# A helical minibinder against a UspA domain, mutation by mutation

The starting design was a 69-residue, three-helix minibinder that lay with its first and third helices against a UspA domain-containing protein from the Closterium peracerosum-strigosum-littorale complex. All structures and changes in binding described here were computed, not measured.

Target sequence: MEPFFSSDCREILIAVDNSEGSELAFNWALRNYCKRHDHVRLIHVVRNFNDAIGSLPKEAISCLEQQAMTSARAVVEKYMRRCAHADVDCDWRIACGDERDLICREVMRVCADVLIVGTRSLPPVKKALLGSVSEFCAHHSACPVIIVRPKETKPELLAAQ

Starting binder: SEEEEKELSEKAKKVLIEALEHVKEKLEKQGASPEKMEIVEILIEEAKKLVNDPIKFNIILQGMFDLAQ

The predicted pose of the binder on its target:
């Protein structure tokens, strides 16, 4: 007897944060991509303080780490509530480290059928960094990647014709 | 308790501002663009306005890490 595969139930991994791009990607996925019996998994990455901040005292870093984790749970809870409202089966993980590495590792760990990522809408430095994450995932992810971008309809662009 | 959560949040706010000032100093020494300098000033001002707001704390923290890279 052939073993039953759960291939009828897709595992949809969505990388989330508080950016507008992440909200757009998440909402797009729920409205346009997810189907009945799909399982949504959320990943949020908290970056390491030692890499960014330099020589703060241990107590100060510990304080930031505690609040960063509280903040990370708030991000995930926001999206989990939206999944519950939409009657979408959902799970979550918060990881600490490098975004690019951890998102790609999570794809493999949960055997994701698709990875959905957004873009960040902050100034050029943020776009370049987020482009680096989405570009990395597109080249290194073990599954298909959907990059959800905002539609640009700024009046300045239209007027410049 | 609520008192303990409020105290941690206020302590974390002070440390976040200190960390942002450190990032600002590094950007100044590196000759960072006017755009980056404006962003770090905005993050500092928003951090000073924090009142036990984990979502806003997260946004400011992400911005700080992006500037420091």
């Amino acid at each position: 007897m052939e073993p039953f595969f759960s291939s009828d139930c897709r595992e949809i991994l969505i990388a989330v944060d508080n950016s507008e791009g992440s909200e757009l990607a998440f909402n797009w996925a729920l409205r346009n991509y997810c189907k009945r019996h799909d399982h949504v998994r959320l990943i949020h990455v908290v970056r390491n303080f030692n890499d960014a901040i330099g020589s703060l005292p241990k107590e100060a870093i510990s304080c930031l780490e505690q609040q960063a984790m509280t903040s990370a749970r708030a991000v995930v809870e926001k999206y989990m509530r939206r999944c519950a409202h939409a009657d979408v089966d959902c799970d979550w993980r918060i990881a600490c480290g490098d975004e690019r590495d951890l998102i790609c590792r999570e794809v493999m760990r949960v055997c994701a059928d698709v990875l959905i990522v957004g873009t960040r809408s902050l100034p050029p430095v943020k776009k370049a960094l987020l482009g680096s994450v989405s570009e990395f995932c597109a080249h290194h992810s073990a599954c298909p990647v959907i990059i959800v971008r905002p539609k640009e309809t700024k009046p300045e662009l239209l007027a410049a014709q | 308790s609520e008192e303990e959560e409020k105290e941690l949040s206020e302590k974390a706010k002070k440390v976040l501002i200190e960390a942002l000032e450190h990032v600002k100093e590094k950007l100044e020494k590196q000759g960072a663009s006017p755009e980056k300098m404006e962003i770090v000033e905005i993050l500092i001002e928003e951090a000073k306005k924090l009142v036990n707001d984990p979502i806003k704390f997260n946004i400011i923290l992400q911005g700080m890490f992006d500037l420091a890279q």

Binder helix 1 ran along the target from Ile53 to Gln67. Helix 3 reached from the target's Asn18 and Ser71 to its Phe49 and Ala52, with binder Asp66 forming salt bridges to target Arg47 and Arg120. Each variant was compared with the parent sequence, the best design up to that point.

## Ile39Val and Phe57Val

Binder Ile39, in helix 2, had no stable contact, while Phe57, in helix 3, rested on target Gln67. Once both became valine, the predicted interaction was undermined.

Val39 met target Val125 and Leu129, and Val57 still touched Gln67, but binder Ala12 lost Gln67 and Pro54 lost its hydrogen bond to target Ser71. A small, branched side chain may have filled the phenyl ring's space poorly.

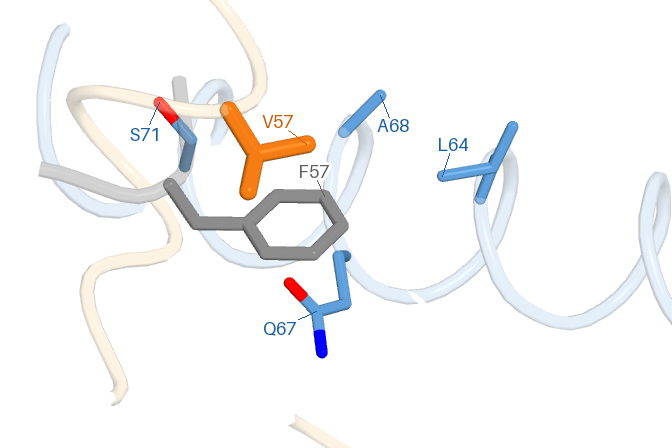
Phe57Val near target Gln67 and Ser71, with the old side chain gray, the new one orange and target residues blue. Here and below, any dashes link polar atoms that lie close in one sampled model; only those that persist from model to model count as bonds in the text.

## Asn58Glu

Binder Asn58, in helix 3, hydrogen-bonded to target Asn18 and lay against Val75. The change to glutamate was predicted to hurt binding.

Glu58 bonded to target His44 instead and touched Asn18 and Ser71, while neighboring Ile55 lost target Ala74 and Val75. The site probably preferred a short, neutral amide able to donate a hydrogen bond.

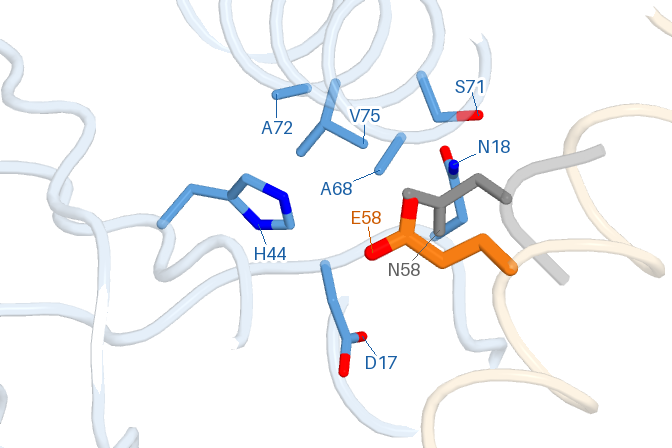
Asn58Glu among target Asn18, His44, Ser71 and Val75.

## Leu8Gln and Phe57Met

Binder Leu8, in helix 1, leaned on target Gln66, and Phe57 on Gln67. In our computational screen, this pair was predicted to weaken binding.

Gln8 hydrogen-bonded to Gln66 and Met57 kept Gln67, but helix 3 lost packing against target Ser71 and Val75 and a backbone bond to Arg47. The new polar contact apparently did not repay that loosening.

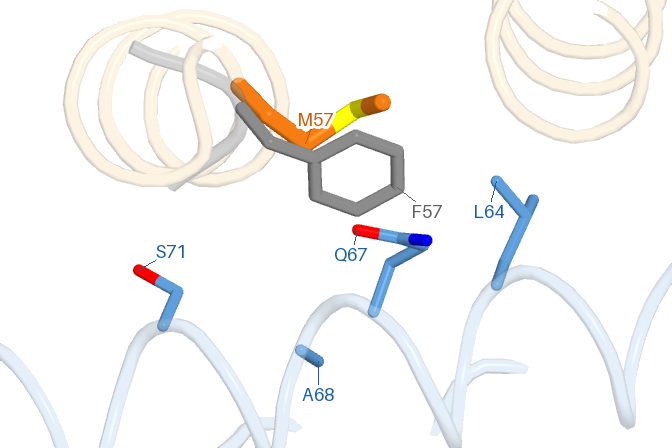
Phe57Met beside target Leu64 and Gln67.

## Val15Ile and Ala68Phe

Binder Val15, in helix 1, sat on target Ala60 and Leu64, and Ala68, ending helix 3, on Ala52. With both enlarged, the modelled interaction suffered.

Ile15 added target Cys63, whereas Phe68 found no new partner, and binder Ile55 and Asn58 came away from target Val75. The extra bulk may have tilted helix 3.

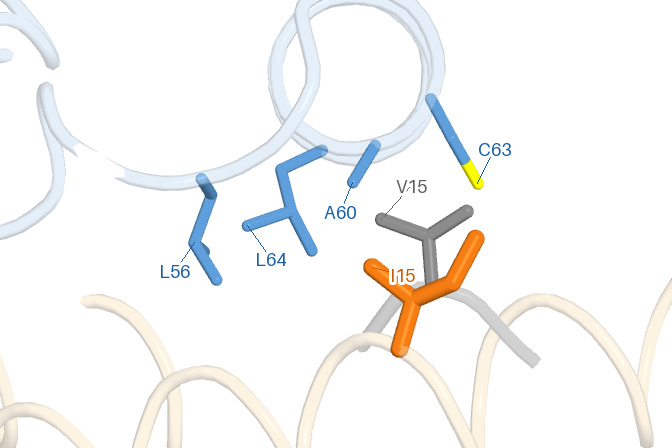
Val15Ile against target Ala60, Cys63 and Leu64.

## Ser9Gln and Gln62Asp

Binder Ser9, in helix 1, only grazed target Gln67, while Gln62, in helix 3, made a backbone hydrogen bond to Arg47. The double change was expected to hurt binding.

Gln9 held no lasting contact. Asp62 added a salt bridge to target Arg47 but also sat close to target Asp17, where repulsion may have offset the gain. Binder Ile55 again lost target Ala74 and Val75.

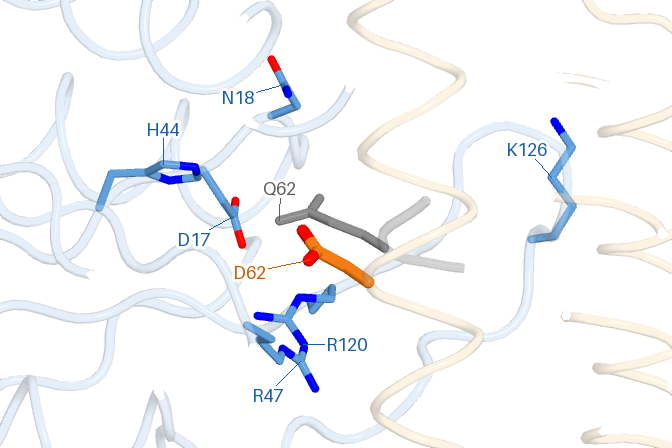
Gln62Asp with target Asp17, Arg47 and Arg120.

## Val23Tyr and Pro54Asn

Binder Val23, in helix 1, brushed target Ala52. Pro54, at the start of helix 3, lay against Ser71 and bonded to it through the backbone. Our screen predicted much weaker binding for this variant.

Tyr23 gained nothing, and Asn54 traded Ser71 for a hydrogen bond to target Gln67, while binder Ile55 lost Ala74 and Val75. Proline's rigid ring may have helped seat this end of the helix.

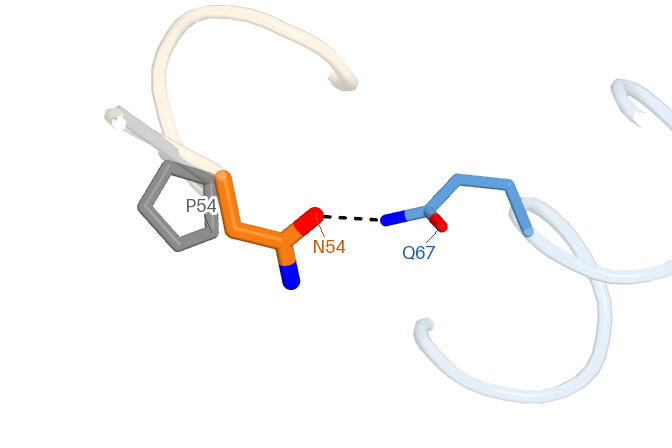
Pro54Asn near target Gln67, with the old binder laid onto the new pose.

## Phe57Leu and Asp66Tyr

Binder Phe57 covered target Gln67, and Asp66 paired with Arg47 and Arg120. Once these mutations were made, the predicted interaction was severely undermined.

The complex could not be placed reliably, so no new contacts could be read. Tyrosine lacks the charge to pair with the arginines, a plausible cause, although the leucine may have contributed.

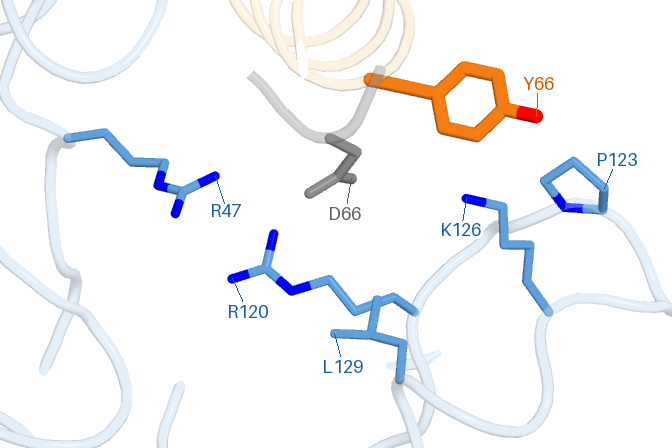
Asp66Tyr with target Arg47, Arg120, Lys126 and Leu129.

## His22Ala

Binder His22, in helix 1, made only glancing contact with target Ile53 and Gly54. Shortening it to alanine hurt predicted binding.

Ala22 had no persistent partner, and binder Leu8 lost target Gln66. Even a marginal side chain here may have helped steady helix 1 against the target loop.

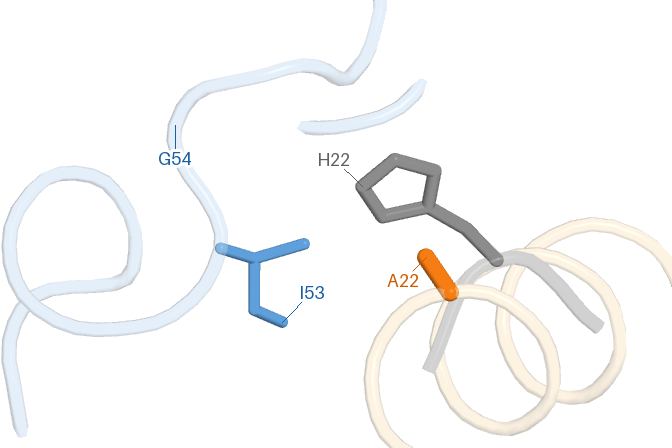
His22Ala beside target Ile53 and Gly54.

## Val15Lys and Phe65Met

Binder Val15 touched target Ala60 and Leu64, while Phe65, in helix 3, nestled among Arg47, Asn48, Phe49 and Ala52. The screen predicted that the pair would greatly weaken binding.

No trustworthy binding arrangement emerged. Putting charge on a nonpolar patch and removing a well-surrounded ring could each have been costly.

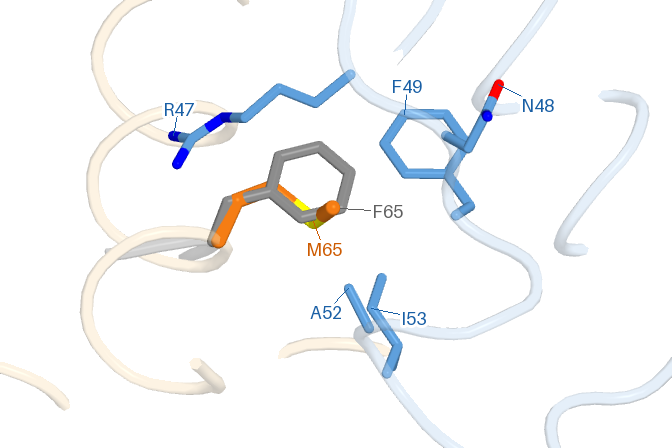
Phe65Met among target Arg47, Asn48, Phe49 and Ala52.

## Leu8His and His22Ile

Binder Leu8 rested on target Gln66, and His22 skimmed Ile53 and Gly54. With both mutations made, the modelled interaction was strengthened, and this variant became the parent sequence.

His8 lay across target Cys63, Gln66 and Gln67, hydrogen-bonding to the last. Ile22 reached target Leu56, and binder Lys26 bonded to the backbone of Ala52. A polar ring on a partly polar surface and an aliphatic group against leucine both made chemical sense, but their contributions could not be separated.

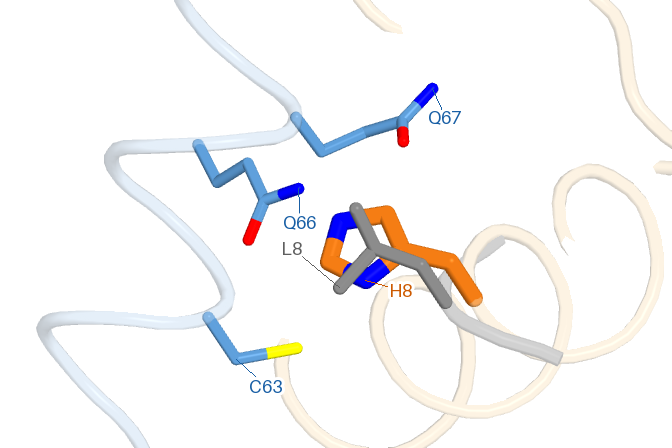
Leu8His against target Cys63, Gln66 and Gln67.

## Ala12Tyr and Ala19Phe

Both alanines lay in binder helix 1, Ala12 against target Gln67 and Ala19 against Ile53. The change to aromatics was predicted to hurt binding badly.

Tyr12 kept Gln67, and Phe19 touched target Phe49, Ile53, Leu56 and Leu64. However, binder His8 lost target Gln66, Gln62 lost its bond to Arg47, and Phe65 lost Ala52. The rings probably wedged apart surfaces that already fitted closely.

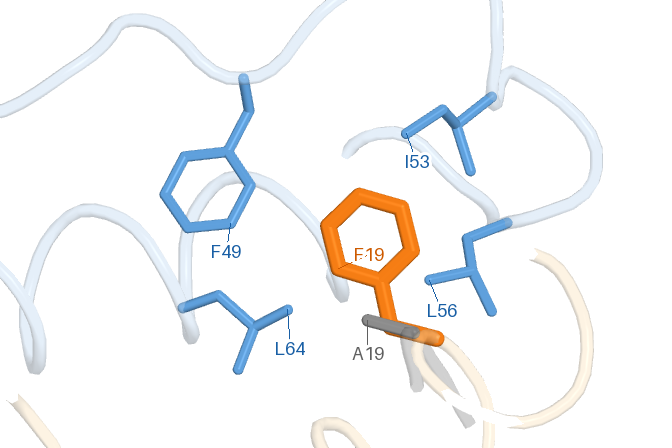
Ala19Phe among target Phe49, Ile53, Leu56 and Leu64.

## Val15Tyr and Lys26Gln

Binder Val15 sat on target Ala60 and Leu64, and Lys26, late in helix 1, bonded to the backbone of Ala52. In our screen, this pair was predicted to strengthen binding, and it joined the parent sequence.

Gln26 kept that bond, and Tyr15 extended to target Cys63. A broad ring may have covered this patch well, but isoleucine had reached the same residues in a variant that fared worse, so contacts alone did not explain the gain.

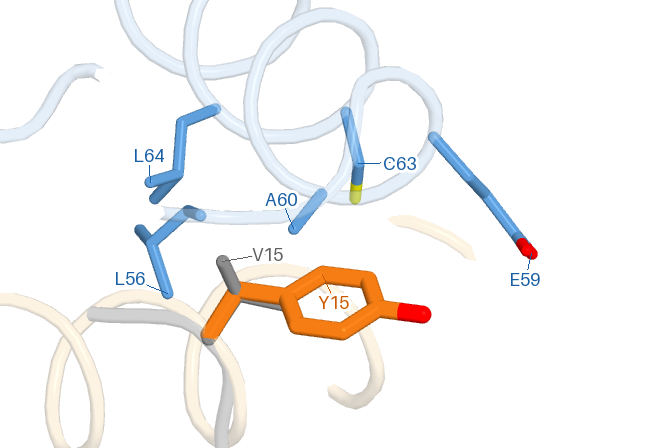
Val15Tyr over target Ala60, Cys63 and Leu64.

## Ile55Leu

Binder Ile55, early in helix 3, touched target Asn18, Ala74 and Val75. Once it became leucine, the computed interaction was strengthened, and the mutation was carried forward.

Leu55 kept all three partners and added a backbone hydrogen bond to Asn18. Binder Asn58 gained a bond to the Asn18 backbone, and Ile59 reached target Ser19. Moving the branch point away from the main chain probably let the helix settle closer to this loop.

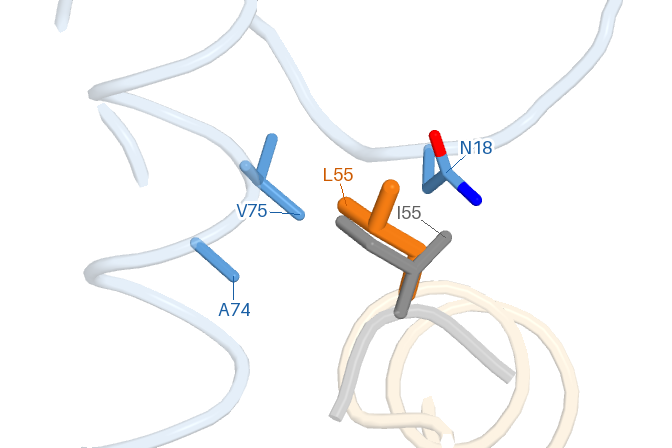
Ile55Leu with target Asn18, Ala74 and Val75.

## Ala12Ser and Leu16Arg

In binder helix 1, Ala12 met target Gln67 and Leu16 just reached Leu64. The double change was very damaging to predicted binding.

The binder adopted a different pose, in which neither new residue held a stable contact. Arginine at a largely inward-facing position may have disturbed the bundle, though serine could also have been responsible.

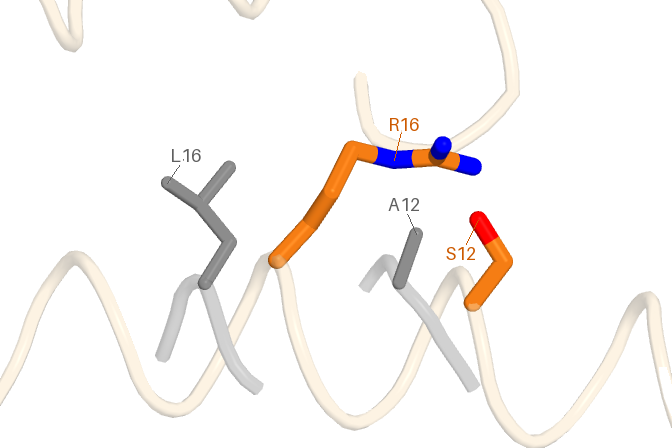
Ala12Ser and Leu16Arg, with the old binder laid onto the new pose and no target residue near enough to draw.

## Pro54His and Asp66Glu

Binder Pro54 sat on target Ser71, and Asp66 bridged Arg47 and Arg120, close to the like-charged Glu99. The screen predicted weaker binding for this pair.

His54 kept Ser71 and added target Thr70 and a hydrogen bond to Gln67. Glu66 retained only the Arg120 salt bridge, and binder Asn58 and Gln62 lost bonds to the Asn18 backbone and Arg47, respectively. The longer acid may have been poorly placed to engage both arginines, or losing proline may have shifted the helix.

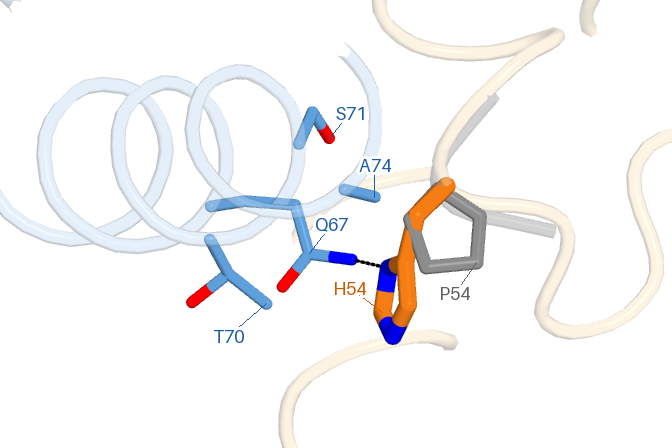
Pro54His beside target Gln67, Thr70 and Ser71.

## Leu61Lys and Gln69Arg

Binder Leu61, in helix 3, lay against target Phe49 and Ala68, while the terminal Gln69 brushed Arg47 and Ser132. With both made basic, the modelled interaction was sharply undermined.

Lys61 kept the same nonpolar neighbors, and Arg69 approached target Arg47 and Arg100. Binder Asn58 also lost its bond to the Asn18 backbone. Burying one positive charge and placing another among arginines were both likely liabilities.

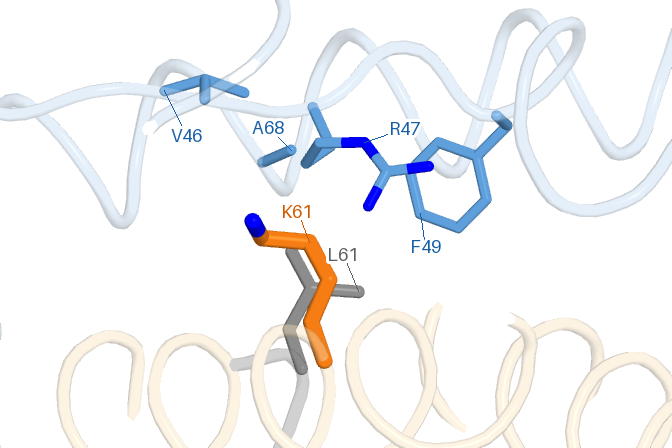
Leu61Lys near target Phe49 and Ala68.

## The final design and what the target wants

The best design carried Leu8His, Val15Tyr, His22Ile, Lys26Gln and Ile55Leu. It was predicted to bind far better than the start, with a confidently modelled interface.

Final binder: SEEEEKEHSEKAKKYLIEALEIVKEQLEKQGASPEKMEIVEILIEEAKKLVNDPLKFNIILQGMFDLAQ

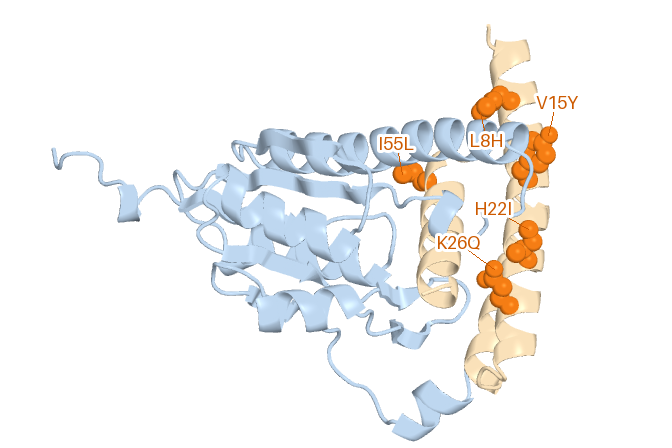
The final complex, with the target pale blue, the binder pale orange and the mutated side chains as orange spheres.

Along binder helix 1, the predictions favored a polar ring at position 8 near target Cys63 and Gln66, tyrosine at 15 over Ala60 and Leu64, an aliphatic residue at 22 against Leu56, and a hydrogen-bond donor at 26 for the Ala52 backbone. Alanine remained the choice at 12 and 19.

Along helix 3, they favored Pro54 on target Ser71, Leu55 and a neutral Asn58 at Asn18 and Val75, and Phe57 on Gln67. Hydrophobic Leu61 and Phe65 met target Phe49, neutral Gln62 bonded to Asp17, and the short acid Asp66 joined Arg47 and Arg120. Only the preferences at 55 and 58, and the cost of alanine at 22, came from single mutations; the rest were inferred from pairs.

The predictions argued against bulk at tight positions, charge on nonpolar patches, acids near target Asp17 and bases near target Arg47. Above all, an added contact tended not to pay when it loosened the hold of helix 3 on target Asn18, Arg47 or Val75.